Researcher: The site on this Mycobacteriaceae immunity protein 35 domain-containing protein mixes prolines and tyrosines with charged and polar groups. How does a small helical binder cover the greasy parts while satisfying the polar ones?

The target sequence is: MTDPADFERLSRNWIHWSEVAGLTEVSVSTDCADCAILFSSSDSSVHLRHDGDWWVVDTVNDRRQRANDTARFSSYELAEKYLVFIWGSAARSVQRAPLPGPALYQLGFSPDVEALPISEGVYELRSAEGRAVLPEPYATIVSRLIGKPLDEIEEILRAG

The starting 63-residue minibinder is: MEEEEAREEALKEAFKLAQRYAKRYYGGKEFESPEEAFEYFKKDFEEFEMFAGIFEALLEKRR

In silico complex, binder last:
């Protein structure tokens, strides 16, 4: 059901939110030596790789600085929810629309999710939907998203 | 004042998040103040908006 990963929906979201954000040189490629799929623009890139039991997000920022293992998810579905949220949030910021993340952060960790500190500011989330490892503020935010279907997350990003 | 203390606490938490974010994603960058952090992220508007938004949300919670 979830293997092998189908990148179509995630790729449509990358292209859509990139267009909303006015990004240039937007591309999606599975011809990536160090990842399963690469989402890139003139400003940045996301390298999504499957490493053992984890889907791992590596990033290159607009200052060409690479950060590996910025977030890990026990399933493609969870990684997809995270990336769609991040890209939609970025597009909303460019459009000067209210961001959904701060409101979610201030609610604190979802009571339906076990949040285990791993290191300073980094948590492992454990829920019925699976596991994730990532830093704050995204650990708290993702704890509030992990139980939502992707359709609902997309609607949060369009609302406003 | 109590309101002034709430602002300081909210800013401190938001700055702590911004500092950790920069250390992790921006080559180990460290800031001496919130003002320096905001100036650094000025052209990375999403990060600026995220941390400013968290500051505002925490302030409202503490009121």
């Amino acid at each position: 059901m979830t293997d092998p990963a189908d990148f179509e929906r995630l790729s449509r979201n990358w292209i859509h939110w990139s267009e909303v954000a006015g990004l240039t040189e937007v591309s999606v490629s599975t011809d990536c030596a160090d990842c399963a799929i690469l989402f890139s623009s003139s400003d940045s890139s996301v390298h999504l790789r499957h490493d053992g039991d984890w889907w791992v997000v590596d990033t290159v920022n607009d200052r060409r600085q690479r950060a590996n293992d910025t977030a890990r998810f026990s399933s493609y579905e969870l990684a997809e929810k995270y990336l769609v949220f991040i890209w939609g949030s970025a597009a909303r910021s460019v459009q000067r629309a209210p961001l959904p993340g701060p409101a979610l952060y201030q609610l604190g960790f979802s009571p339906d999710v076990e949040a285990l500190p791993i290191s300073e500011g980094v948590y492992e989330l454990r829920s019925a939907e699976g596991r994730a490892v990532l830093p704050e503020p995204y650990a708290t935010i993702v704890s509030r998203l992990i139980g939502k279907p992707l359709d609902e997350i997309e609607e949060i990003l369009r609302a406003g | 004042m109590e309101e002034e203390e709430a602002r300081e606490e909210a800013l401190k938490e938001a700055f702590k998040l911004a500092q950790r974010y920069a250390k992790r994603y921006y080559g180990g960058k460290e800031f001496e103040s919130p003002e320096e952090a905001f100036e650094y992220f000025k052209k990375d508007f999403e990060e600026f908006e995220m941390f400013a938004g968290i500051f505002e949300a925490l302030l409202e919670k503490r009121r």

Modeller: Every structure and outcome here is computed, not measured, so any effect on binding is a prediction. Each step alters the incumbent, the best binder so far, and is compared with it. Substitutions are always in the binder.

Researcher: Take Tyr21→Ile with Tyr40→Trp. Tyr21 rests against target Tyr138, while Tyr40 lies along target Arg63, hydrogen-bonding through both side chain and backbone.

Modeller: The pair ranks worse. Ile21 meets target Pro135 instead, and Trp40 stays against Arg63 with only the backbone bond. Losing either the ring contact or the hydroxyl could be responsible.

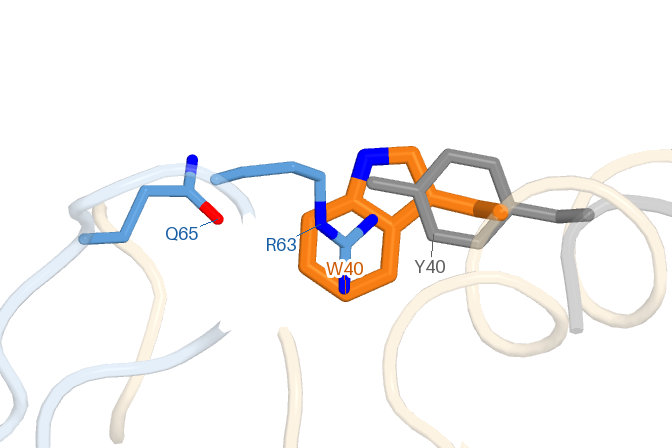
Tyr40→Trp beside target Arg63 and Gln65, with the old side chain gray, the new one orange and target residues blue. Throughout, dashed lines are the polar contacts of just the one model drawn; the text goes by what most predictions agree on, which may be fewer bonds.

Researcher: What about Arg24→Gln and Met50→Phe? In helix 1, Arg24 bonds to the target's Asp69 backbone and touches Pro135; in helix 3, Met50 covers target Gly101 and Pro102.

Modeller: This also ranks worse. Phe50 reaches target Pro137, Tyr138 and Ile141, but Gln24 only grazes the surface, and binder Lys61 loses its hydrogen bond. The added hydrophobic contact may not repay those losses.

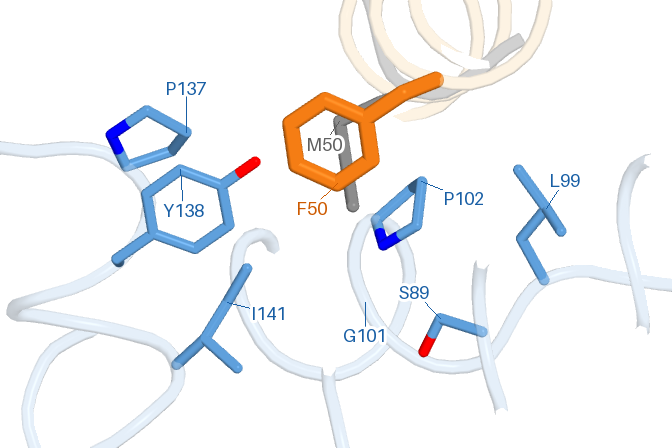
Met50→Phe among target Pro102, Pro137, Tyr138 and Ile141.

Researcher: And Leu17→Val with Lys61→Glu? Leu17 sits against target Tyr105, Glu136 and Pro137, and Lys61 bonds to the target's Gln106 backbone.

Modeller: The incumbent stays, as this ranks worse. Val17 retains only Pro137, Glu61 has no stable partner, and binder Glu13 loses its bond to target Tyr105. Glutamate cannot donate to a backbone carbonyl as lysine can, though either substitution might be the cause.

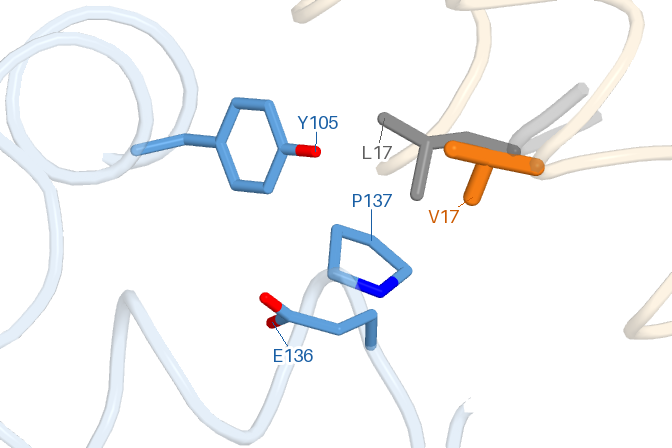
Leu17→Val near target Tyr105, Glu136 and Pro137.

Researcher: Suppose Tyr40→Met comes alone, replacing helix 2's partner for target Arg63.

Modeller: It ranks worse. Met40 makes no lasting contact with the target. Tyrosine offers arginine a flat ring and a hydroxyl, and a flexible thioether probably replaces neither.

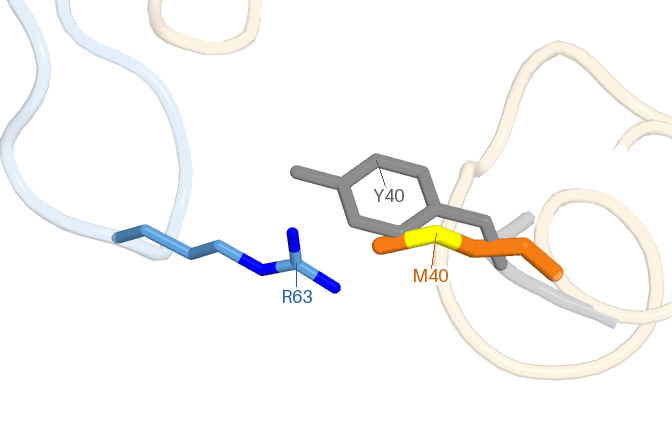
Tyr40→Met beside target Arg63.

Researcher: Now Met50→Trp and Gly53→Ile. Met50 covers target Gly101 and Pro102, while Gly53 just skims Pro102.

Modeller: Together they rank worse. Ile53 takes over Gly101 and Pro102, Trp50 meets target Pro137 and Tyr138, and the binder shifts, separating its Leu17 from target Tyr105 and its Tyr21 from Tyr138. The combined bulk seems to displace it.

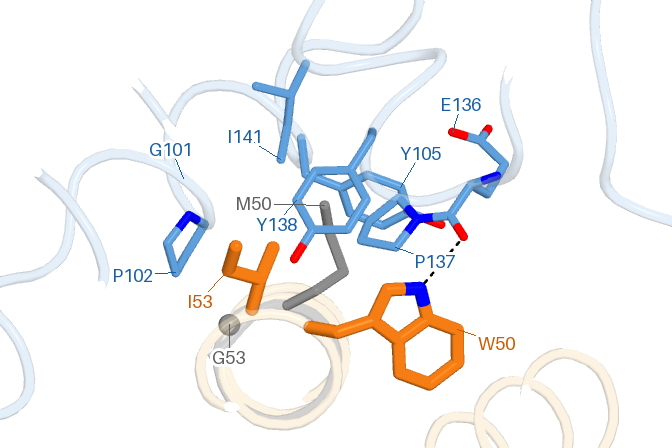
Met50→Trp and Gly53→Ile near target Gly101, Pro102, Pro137 and Tyr138, with the old binder overlaid on the new pose.

Researcher: How do Leu17→Pro and Phe41→Leu fare? Leu17 touches target Tyr105, Glu136 and Pro137; Phe41 hardly reaches target Arg63.

Modeller: They rank far worse, and the binder cannot be placed reliably. Proline lacks the amide hydrogen that a mid-helix position needs, making it a suspect, but losing Phe41 could also disturb the fold.

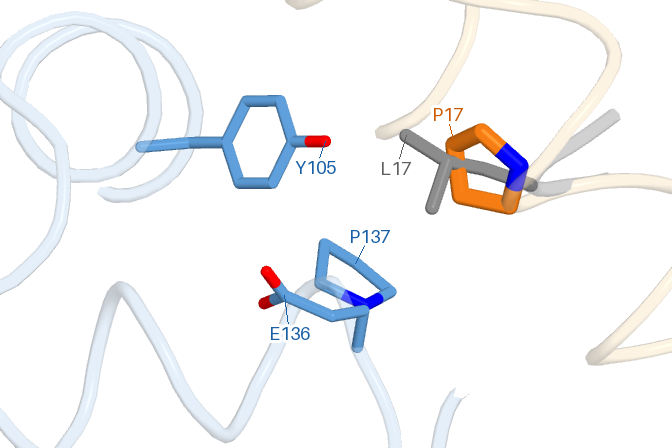
Leu17→Pro with target Tyr105, Glu136 and Pro137.

Researcher: Consider Phe45→Ala and Glu49→Asp, early in helix 3. Phe45 leans on target Ser93 and Arg96, and Glu49 brushes target Ser93 and Leu99.

Modeller: This ranks better, and both enter the incumbent. Asp49 and the Ala45 backbone each hydrogen-bond to Ser93, and Asp49 also nestles against Leu99. Shorter side chains may let the helix approach the serine, though the credit cannot be divided.

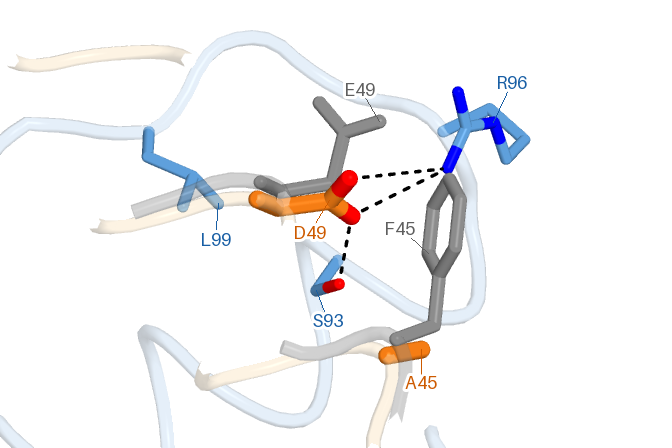
Glu49→Asp and Phe45→Ala around target Ser93, Arg96 and Leu99.

Researcher: What follows from Asp44→Glu with Asp49→Asn? Asp44, in a loop, forms a salt bridge with target Arg63 close to the like-charged target Asp62. Asp49 bonds to target Ser93.

Modeller: Conservative as they look, they rank far worse, leaving no trustworthy pose. The length at 44 or the charge at 49 may matter, but there are no contacts to settle it.

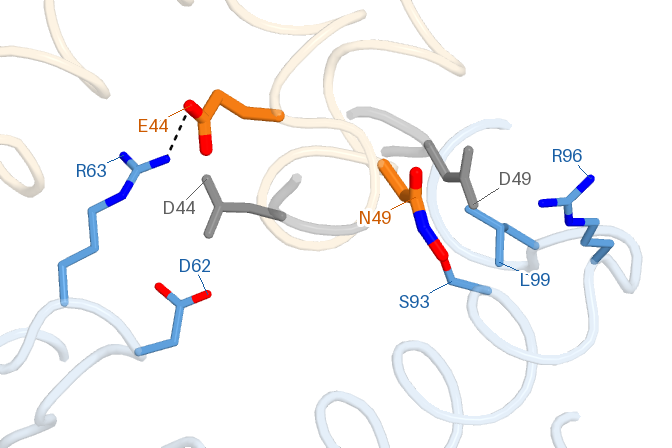
Asp49→Asn and Asp44→Glu with target Asp62, Arg63 and Ser93.

Researcher: Then Leu17→Ala and Leu58→Ile? Both leucines touch target Tyr105, with Leu17 also meeting Glu136 and Pro137, and Leu58 meeting Gln106.

Modeller: Again the design ranks far worse, with its placement uncertain. Alanine removes hydrophobic surface and isoleucine branches nearer the backbone, so the cover over Tyr105 may weaken from both sides.

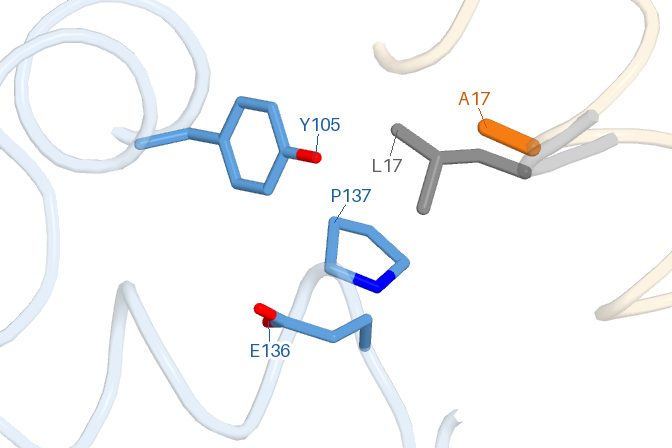
Leu17→Ala near target Tyr105, Glu136 and Pro137.

Researcher: Try Tyr25→Asn and Tyr26→Leu. Tyr25 spans target Ala67, Thr70 and Pro135, with a backbone bond to target Asn61. Tyr26 lies against that asparagine and target Arg63.

Modeller: The result ranks far worse. Both replacements make only glancing contact, suggesting that these strands and their loop need the broad surface of at least one ring.

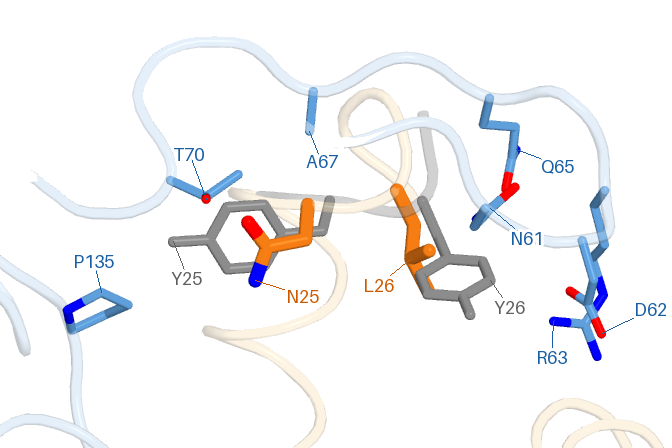
Tyr25→Asn and Tyr26→Leu facing target Asn61, Arg63, Ala67, Thr70 and Pro135.

Researcher: What of Leu17→Val with Tyr25→Phe? Leu17 still meets target Tyr105, Glu136 and Pro137, and Tyr25 target Asn61, Ala67, Thr70 and Pro135.

Modeller: That ranks better, and both carry forward. Val17 touches Tyr105 and Pro137. Phe25 keeps Thr70, Pro135 and the backbone bond, while binder Tyr26 gains a bond to target Asp62. The hydroxyl at 25 looks dispensable. Valine ranked worse alongside Glu61, so its own contribution remains unclear.

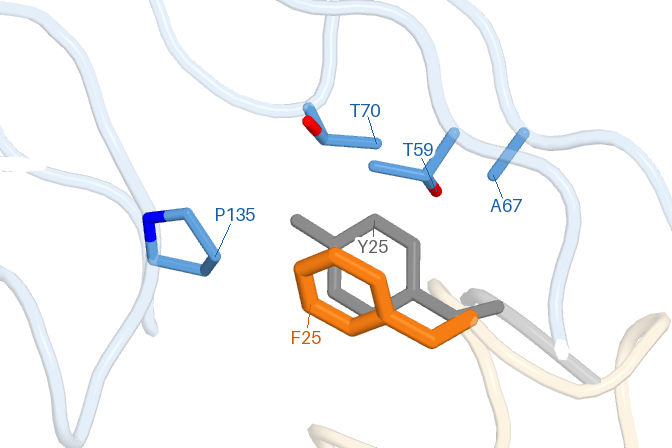
Tyr25→Phe beside target Thr59, Ala67, Thr70 and Pro135.

Researcher: Next come Val17→Ala and Tyr21→Phe. Val17 contacts target Tyr105 and Pro137; Tyr21 contacts target Tyr138.

Modeller: They rank far worse. Phe21 preserves the Tyr138 contact, whereas Ala17 scarcely reaches the target. That points toward a gap at 17, without clearing the loss of the hydroxyl at 21.

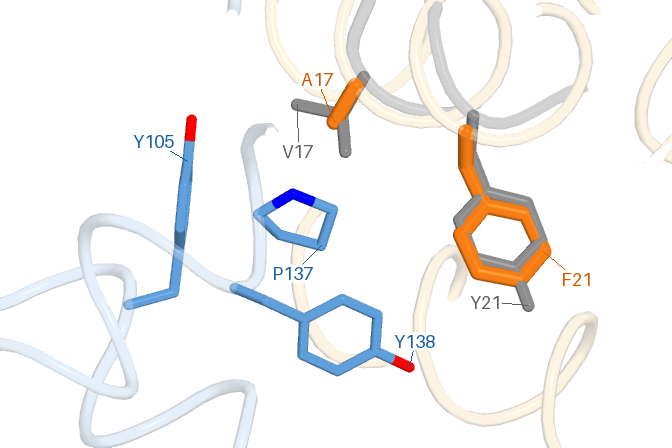
Tyr21→Phe and Val17→Ala with target Tyr105, Pro137 and Tyr138.

Researcher: And Tyr21→Thr with Gly27→Ala? Tyr21 rests against target Tyr138, and Gly27, in a loop, skims target Gln65.

Modeller: This pair ranks far worse too. Thr21 loses Tyr138, Ala27 gains nothing, and binder Arg20 and Tyr26 lose polar links to target Glu120 and Asp62, respectively. Threonine is probably too short, and the loop may also need glycine's flexibility.

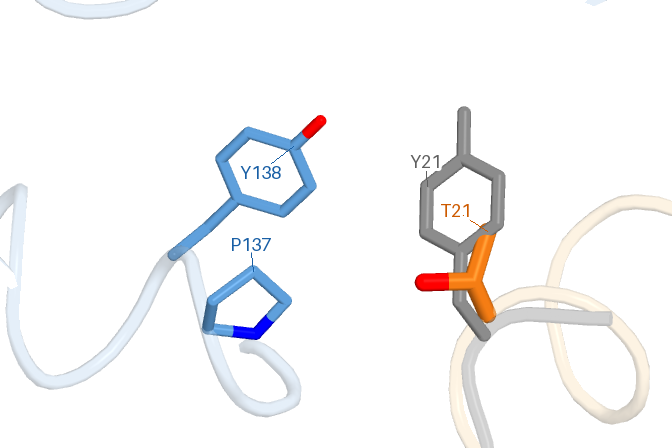
Tyr21→Thr near target Pro137 and Tyr138.

Researcher: Take Val17→Ile and Tyr26→Leu. Val17 touches target Tyr105 and Pro137, while Tyr26 covers target Asn61 and Arg63 and bonds to Asp62.

Modeller: Far worse is how they rank. Ile17, though larger, makes only faint contact. Leu26 trades the tyrosine's contacts for a backbone bond to target Gln65, and binder Asp44 loses its salt bridge. Tyr26 may help organize that loop, but neither substitution is isolated.

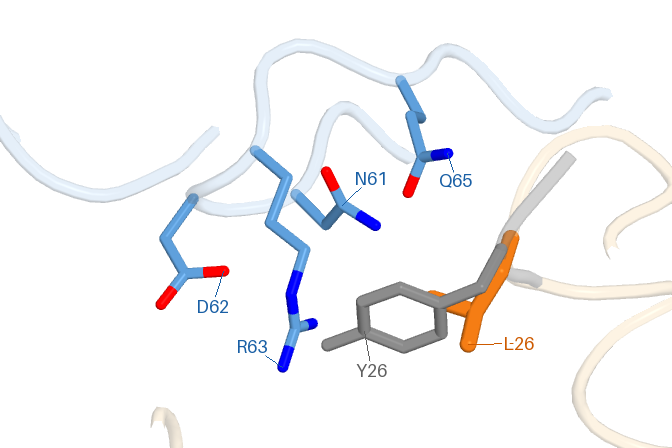
Tyr26→Leu beside target Asn61, Asp62, Arg63 and Gln65.

Researcher: What does Arg24→Thr do alone? Arg24 bonds to the target's Asp69 backbone and touches Pro135.

Modeller: It ranks far better and joins the incumbent. Thr24 fits against target Thr70 and Pro135. One turn away, binder Arg20 gives up its salt bridge with target Glu120, bonds to that residue's backbone and settles against target Val122 and Pro135. A compact neighbour plausibly makes room for it.

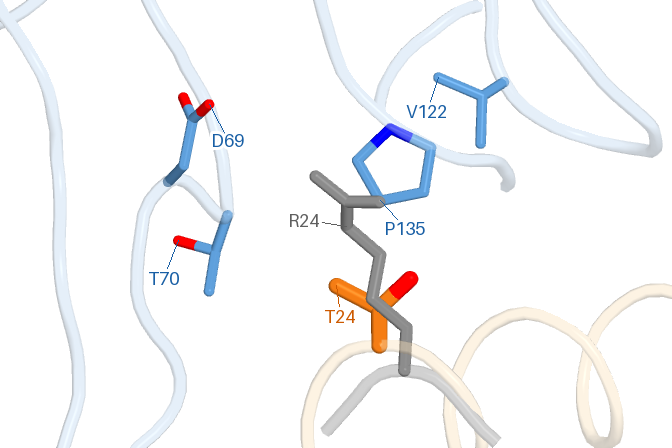
Arg24→Thr among target Asp69, Thr70, Val122 and Pro135.

Researcher: And Gly53→Ile by itself, where glycine just skims target Pro102?

Modeller: That ranks far worse. Ile53 reaches target Gly101, Pro102, Pro137 and Ile141, but the pose moves, and binder Glu13 and Val17 both leave target Tyr105. Both designs with Ile53 shift, so it probably acts as a wedge.

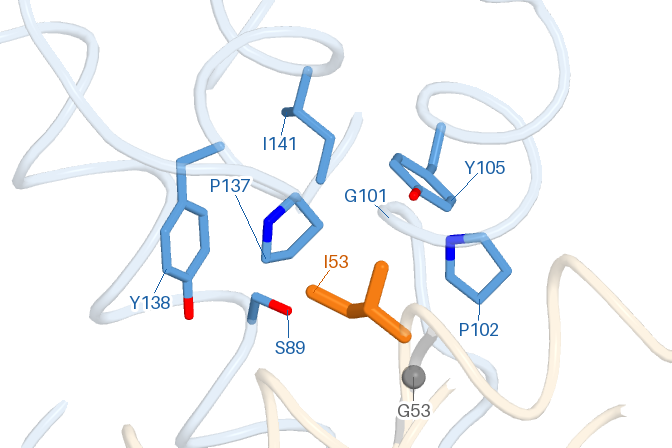
Gly53→Ile near target Gly101, Pro102, Pro137 and Ile141, with the old binder overlaid on the new pose.

Researcher: How about Val17→Phe, at the contact with target Tyr105 and Pro137?

Modeller: The design ranks far worse. Phe17 touches Tyr105 and target Glu136 but misses Pro137. Binder Glu13 loses its bond to Tyr105, and binder Arg20 its hold on target Val122 and the Glu120 backbone. The ring seems too bulky for helix 1 to stay seated.

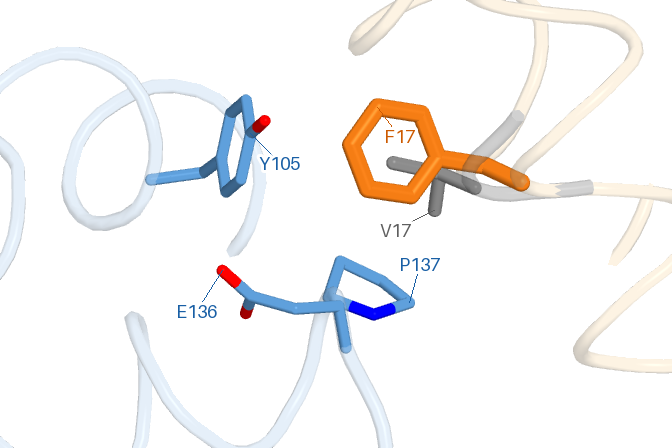
Val17→Phe with target Tyr105, Glu136 and Pro137.

Researcher: Consider Glu46→Pro and Lys61→Arg. Glu46 lies against target Ala90 and Ser93, and Lys61 bonds to the target's Gln106 backbone.

Modeller: They rank about level, so the incumbent stands. Both replacements keep those contacts. Proline is often tolerated in a helix's first turn, and arginine can donate a hydrogen bond as lysine does.

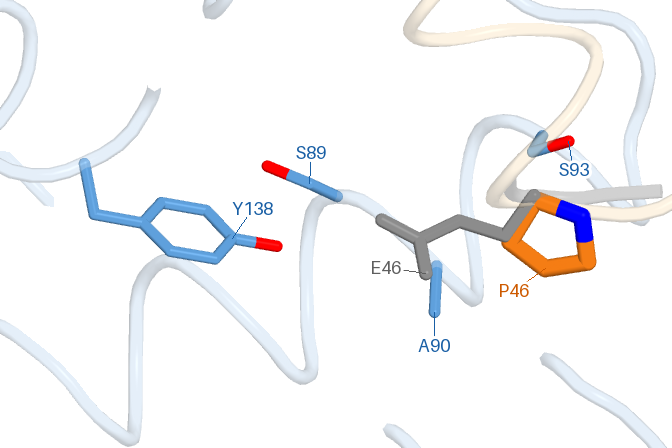
Glu46→Pro near target Ser89, Ala90, Ser93 and Tyr138.

Researcher: Which design comes out best overall?

Modeller: The one carrying Leu17→Val, Arg24→Thr, Tyr25→Phe, Phe45→Ala and Glu49→Asp. It ranks far better than the start, with a confidently predicted interface.

Its sequence is: MEEEEAREEALKEAFKVAQRYAKTFYGGKEFESPEEAFEYFKKDAEEFDMFAGIFEALLEKRR

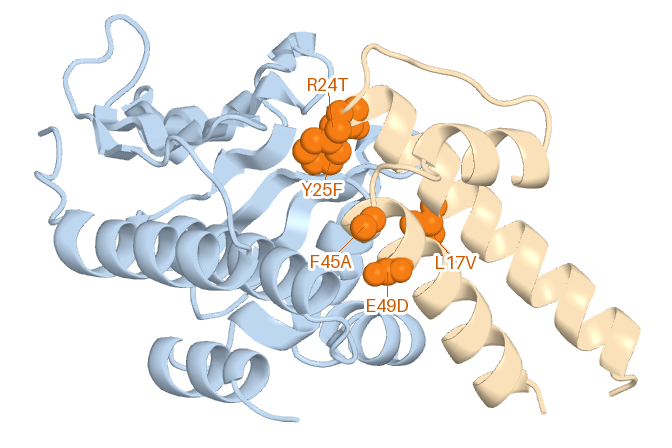
The whole final complex, with the target pale blue, the binder pale orange and side chains that differ from the start as orange spheres.

Researcher: So what does this target want from a binder?

Modeller: The predictions favor a close hydrophobic fit around the target's Pro102, Tyr105, Pro137 and Tyr138. On the binder, that means valine or leucine at 17 and a ring at 21, supported by Met50, Ile54, Ala57 and Leu58, with glycine leaving room at 53. Near target Thr70 and Pro135, they favor compact threonine at 24 and phenylalanine at 25, with Arg20 lying alongside.

Polar contacts surround that patch. Binder Tyr26, Tyr40 and Asp44 engage the target's Asp62–Arg63 loop, binder Ala45 and Asp49 bond to target Ser93, and binder Glu13 bonds to target Tyr105. Lysine or arginine at 61 supplies a donor for the target's Gln106 backbone.

The clearest things to avoid, each tried alone, are phenylalanine at 17, isoleucine at 53 and methionine at 40. Paired substitutions also caution against alanine or proline at 17, removing the rings at 21, 25 and 26, and altering the aspartates at 44 and 49 together. Extra contacts at one position are predicted to help little if they unseat the rest of the binder.